Target, a DnaB-like helicase N-terminal domain-containing protein from Corynebacterium: MTTPTKESTRPAATSGKVQQDNDGAALTSPDYSSALHSTEAELSLLRGLLAARAGRVADLANRLDARDFYMPHHGAIYAAITVAAQRLHDEGHPDAPLQPDLIQQDLQAAGNLSDTVASALLQATSGKYLPPVMADVYRLADGLKRMRLHRALDSAGHELINAASSGTDDDIRRCMNQIAFLPHMAHRAGLEVA

Starting minibinder, 92 residues: MDDKMIIKQSEDEPGVYEVTIANPVIAAKLVKAVKAKGLKYKFKRLSKSGNVYSIKIYGVKSIQELMELIVEADEDADPEFIAPESSKSRRR

Co-folded model of the target and the binder:
């Protein structure tokens, strides 16, 4: 019994509870089990965008990239949403609602409506009637950028460990060059680092 | 569309980086940024069907200079550095 690493006993006694930081729970679901990705967060974000007005989606496009999505087919749907939103905005219709049928038609016309993409679009537009409001959409977008940063950190950490144990000088140099881009990823996610 | 940006670091030619991009808009922006810095470069299309481009950039003085060029072309970039082929062929 290491009582004082008994702080470890407090966390260990409810090993799942220490992981739950209530101060951050408003932005992330308490049921998130991984900081690396969330299919449900991505679908919820898409659901909100498919209920949003073109002007608001066009504004979001300045802050969220399709590559922030972990699932490529979610990113593809988002890309189509932003293209349609920008088109409507440019045509003088910033208050026009995006509609799932429009996005489906655009994806099909571009040859990008694979079975996987179509299934994901259906999941995003299923009978759930609580699309997040735009404030929550922005919060989910920030979460996706944070998850992308976590994935970059996880990948870099694995490369560092491998380079430390068995890497050639070239492997070490490559790893260190890759790490040089982490501050940019952090800044993109809203974290100021030196 | 493949959004991966791959960077090969040339060990046989100091300050030379080859950037592979599967997006013609980003490739054009990178060429523009390289030209604005006055750096030498070679640009070629690797695949017509996939819109895959290679930009070989010469005279890059530091990884920070490369990062500035990449971010100017694509502020959302998350490039992957891969090993140069010459380093692997030396173990044959």

The target site is mostly helical. Hydrophobic Ala180, Phe181 and Met185 lie among polar Asn177, Gln178 and His184 and charged residues such as Arg67, Asp170, Arg174 and Arg188. The binder meets them mainly through its second helix and the following loop.

All structures and outcomes here come from computation, with no experimental measurement. Each mutant is built from and compared with the reference, the best design so far.

## Mutant 1

What do the loop replacements D3K and D74E do?

Result: Predicted affinity falls sharply. In the reference, binder Asp3 rests against target Arg67 and binder Asp74 forms a salt bridge with it. The mutant cannot be placed reliably. Lysine may repel the arginine, or the longer glutamate may misalign the bridge.

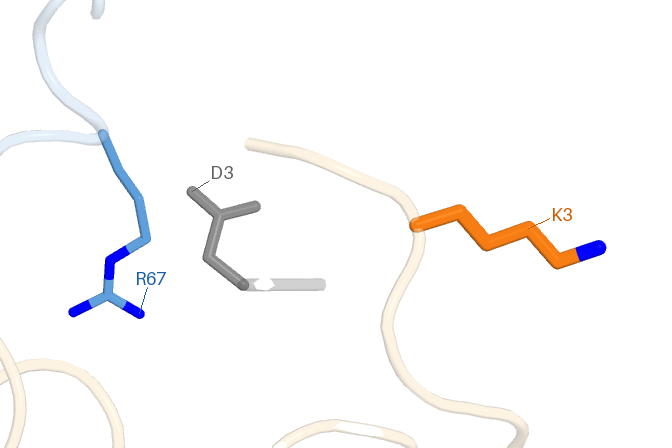
D3K near target Arg67, overlaid on the reference pose, with the old side chain gray, the new one orange and target residues blue. These views use one predicted model apiece and draw its polar contacts as dashes; the text follows the consensus of the predictions, so the two can differ.

## Mutant 2

How does I63R, in the second helix, fare with the loop replacement D76E?

Result: The pair is expected to hurt badly. Binder Ile63 originally contacts target Asn177 and Ala180. Binder Asp76, though near the like-charged target Asp65, makes a salt bridge to target Arg188 and a backbone hydrogen bond to Arg148. No dependable complex emerges, perhaps because one or both longer side chains fit poorly.

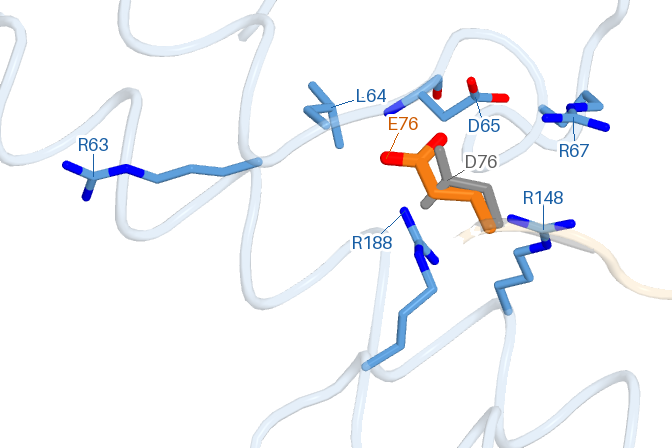
D76E overlaid on the reference pose, with target residues including Asp65, Arg148 and Arg188.

## Mutant 3

What happens with I26Y, in the first helix?

Result: It is predicted to be very harmful. Binder Ile26 only grazes target Arg67, yet tyrosine leaves the binding mode uncertain. The contacts do not explain this, though a bulky ring might disturb the binder's own packing.

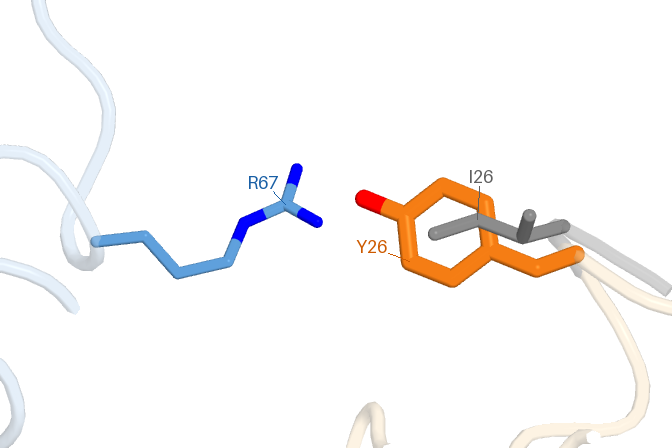
I26Y beside target Arg67, overlaid on the reference pose.

## Mutant 4

What follows from combining I63V with the loop replacement E75P?

Result: Predicted affinity is about unchanged, and the reference stays. The shorter valine keeps contact with target Asn177 but loses Ala180. Proline preserves the backbone hydrogen bond to target His184, while binder Glu11 stops touching target Asp170.

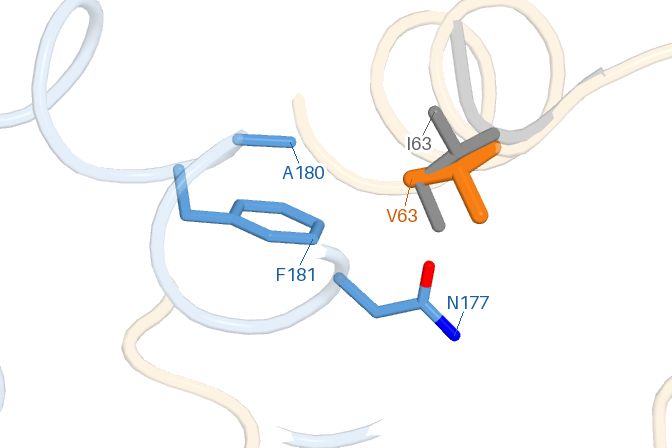
I63V with target Asn177, Ala180 and Phe181.

## Mutant 5

How does the binder respond to the loop replacements D76K and A83M?

Result: They are expected to reduce affinity greatly. The model finds no trustworthy arrangement. Lysine cannot reproduce the salt bridge from binder Asp76 to target Arg188, a plausible cause. Binder Ala83 had only marginal contact with target Arg174, and methionine's share is unknown.

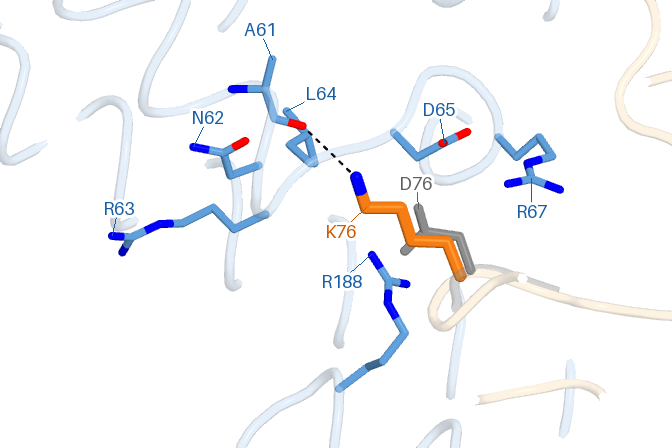
D76K with target residues including Asp65, Arg67 and Arg188.

## Mutant 6

What does E75P do alone?

Result: It is expected to help, and this mutant becomes the reference. The backbone hydrogen bond to target His184 persists, and binder Glu11 again loses its packing against target Asp170. Proline restricts the backbone and may steady the loop. By comparison, I63V appears to cancel this gain in mutant 4.

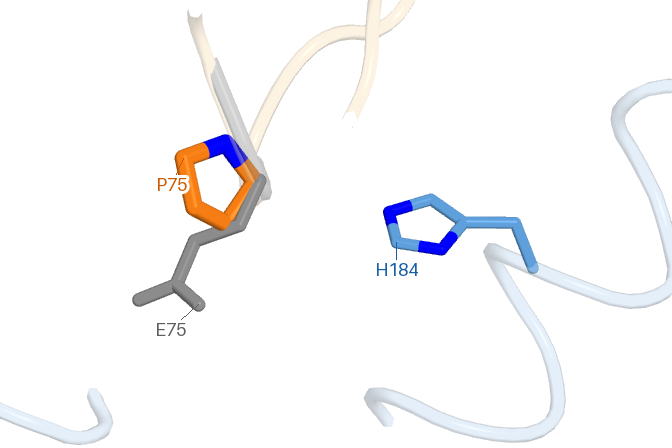
E75P beside target His184.

## Mutant 7

With Pro75 in place, what do the loop replacements E11Q and D74E bring?

Result: Predicted affinity drops steeply. Glutamine removes a negative charge near target Asp170, which looks reasonable, but the binder's placement becomes unreliable. D74E is shared with mutant 1, suggesting that the bridge to target Arg67 suits aspartate's length, although neither mutant isolates it.

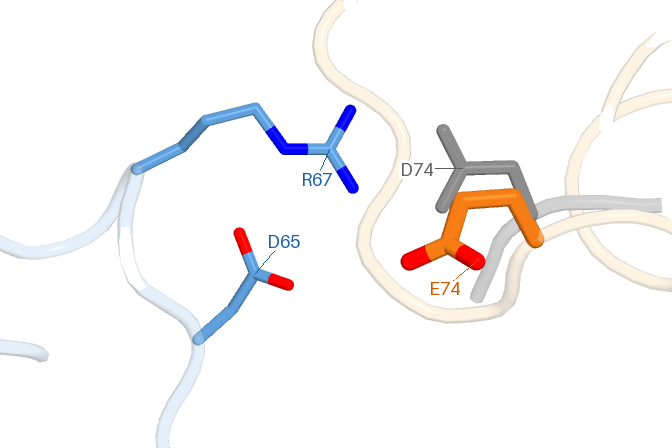
D74E overlaid on the reference pose, with target Asp65 and Arg67.

## Mutant 8

What is the effect of Q9L and D76Y, both in loops?

Result: The combination is predicted to be harmful. Leucine's side chain cannot hydrogen-bond to target Asn177 as binder Gln9 does, and tyrosine lacks the charge to pair with target Arg188. Either loss could matter, but the new contacts are too uncertain to read.

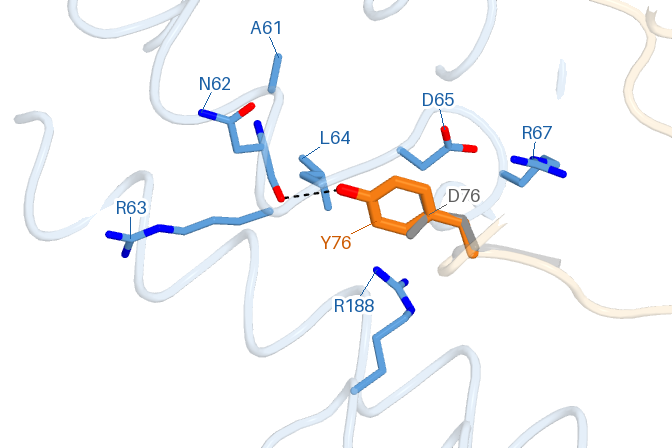
D76Y with target residues including Asp65, Arg67 and Arg188.

## Mutant 9

How do the loop replacements A77E and P84I fare?

Result: They are expected to hurt severely. Binder Ala77 lightly brushes target Arg67, Arg148, Phe181, His184 and Met185, while binder Pro84 skims target Asp170. The mutant has no well-defined pose. Glutamate may be too large or too polar for alanine's niche.

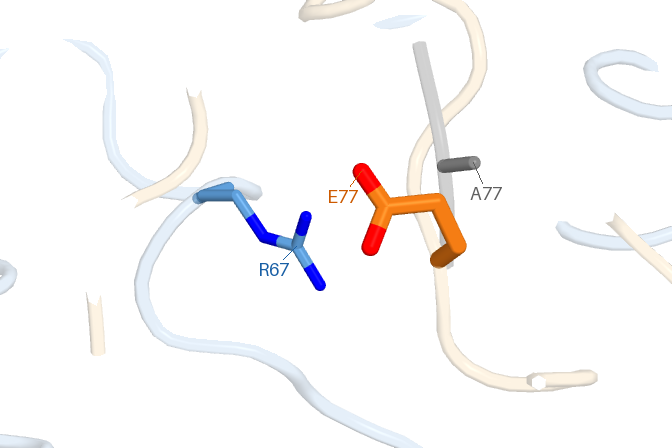
A77E near target Arg67, overlaid on the reference pose.

## Mutant 10

What about A77D together with S87H, in the third helix?

Result: Predicted affinity again falls a long way. Binder Ser87 scarcely reaches target Asp170 in the reference, and the mutant's contacts cannot be assigned. Binder position 77 may disfavor acids despite the nearby target arginines, though each acid comes with a second replacement.

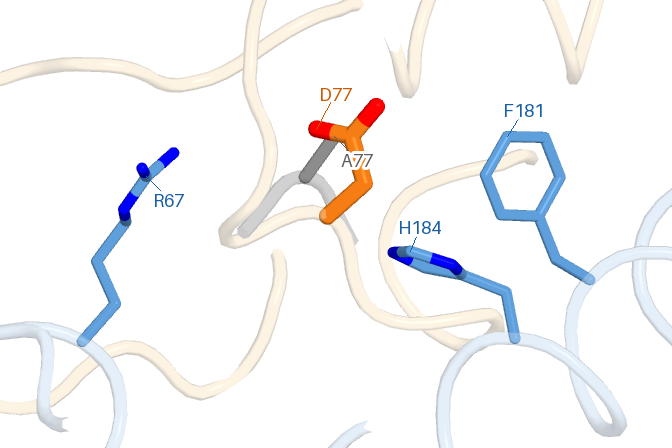
A77D overlaid on the reference pose, with target Arg67, Phe181 and His184.

## Mutant 11

What happens when M67V, in the second helix, joins the loop replacement A83K?

Result: The pair is expected to enhance affinity greatly, and both enter the reference. Binder Met67 contacted target Phe181, whereas valine touches both Phe181 and Ala180, suggesting a snugger hydrophobic fit. Binder Lys83 lies against target Arg174, which alanine hardly reached. Packing along the lysine's carbon chain may offset the like charges, but neither replacement can be credited separately.

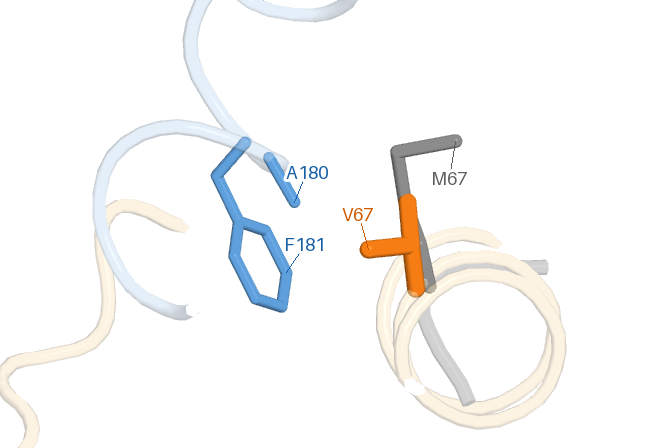
M67V with target Ala180 and Phe181.

## Mutant 12

What do Y17S, in the second strand, and the loop replacement I82N do?

Result: Predicted affinity falls. Serine loses tyrosine's faint contact with target Asn177, and asparagine grazes target Arg174 just as isoleucine did. Binder Ile7 even gains contact with target Phe181. These shifts explain little, so the cost may lie within the binder's fold.

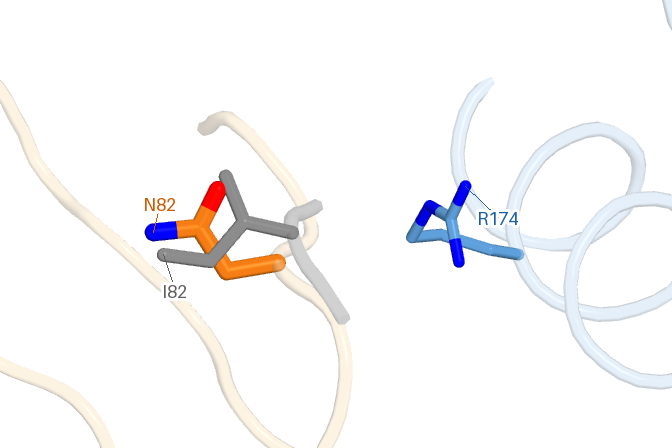
I82N beside target Arg174.

## Mutant 13

How does Q64R, in the second helix, combine with I82L?

Result: Together they are predicted to be very harmful. Neither residue at binder position 64 engages the target steadily, and position 82 stays at the fringe of target Arg174. Binder Pro84 gains contact with target Asp170. The contacts leave this large loss unexplained.

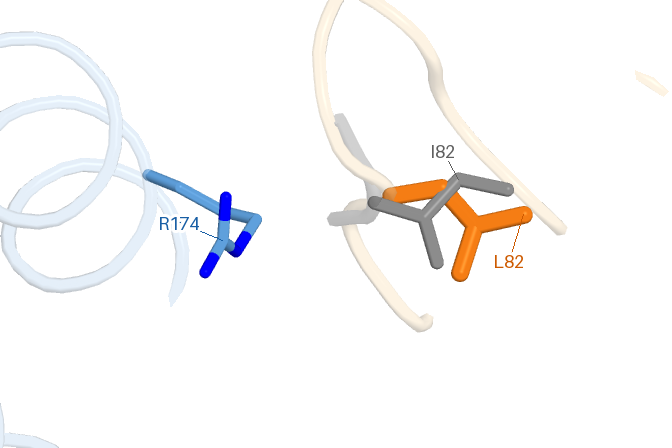
I82L beside target Arg174.

## Mutant 14

What does the loop replacement K4L do?

Result: It is expected to reduce affinity sharply. Neither side chain holds a lasting target contact. Elsewhere, however, binder Pro79 and Phe81 lose their backbone hydrogen bonds to target Gln178, and binder Lys83 loses its packing against target Arg174. The effect seems indirect, perhaps through a shift of the binding loop.

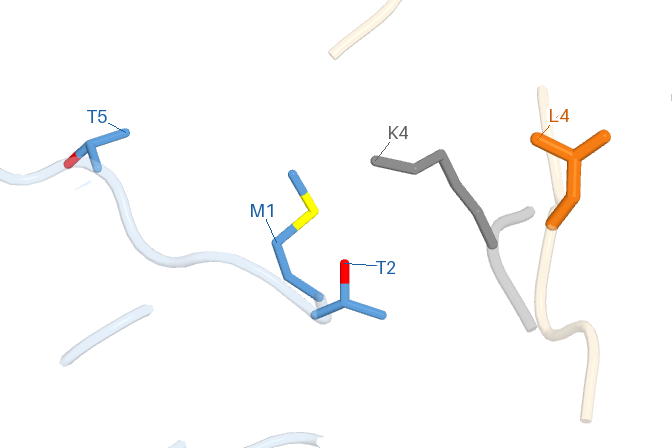
K4L with target Met1, Thr2 and Thr5.

## Mutant 15

What comes of the loop replacements D78L and E80K?

Result: Predicted affinity rises, and both are kept. Leucine retains aspartate's contact with target Met185 and adds Ala152, nonpolar neighbors that should suit it. Binder Glu80 only skimmed target Gln178, whereas lysine forms a salt bridge with target Glu159. Either change or both could supply the gain.

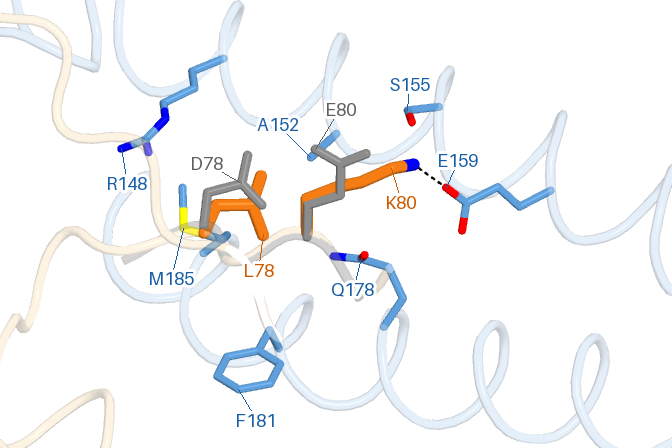
D78L and E80K with target residues including Ala152, Glu159, Gln178 and Met185.

## The overall best design

The best design carries M67V, E75P, D78L, E80K and A83K, and is predicted to bind far better than the start.

Its sequence: MDDKMIIKQSEDEPGVYEVTIANPVIAAKLVKAVKAKGLKYKFKRLSKSGNVYSIKIYGVKSIQELVELIVEADPDALPKFIKPESSKSRRR

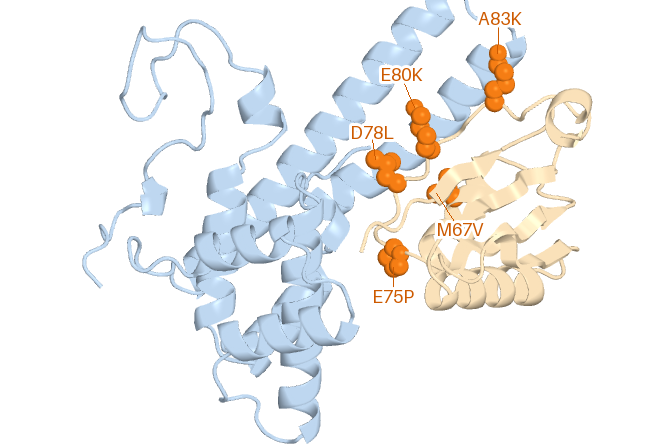
The final complex, with the target pale blue, the binder pale orange and side chains that differ from the start as orange spheres.

## What this target wants

The predictions favor hydrophobic cover over target Ala180, Phe181 and His184, supplied by binder Ile63, Val67, Ile70, Val71, Pro79 and Phe81. They also favor proline at binder position 75. Valine at 67 with lysine at 83, and leucine at 78 with lysine at 80, are supported as pairs, the latter reaching target Ala152 and Glu159.

Around this core, the favored design keeps binder Asp74 and Asp76 paired with target Arg67 and Arg188, and binder Gln9 bonded to target Asn177. It also retains a small alanine at binder position 77 and the loop's backbone hydrogen bonds to target Arg148, Gln178 and His184.

In the binder, the predictions argue against I26Y and K4L, even though those positions have little or no target contact. Less certainly, because the replacements come in pairs, they disfavor lengthening Asp74, replacing Asp76 or Ile82, shortening Ile63 or making it arginine, and placing an acid at position 77.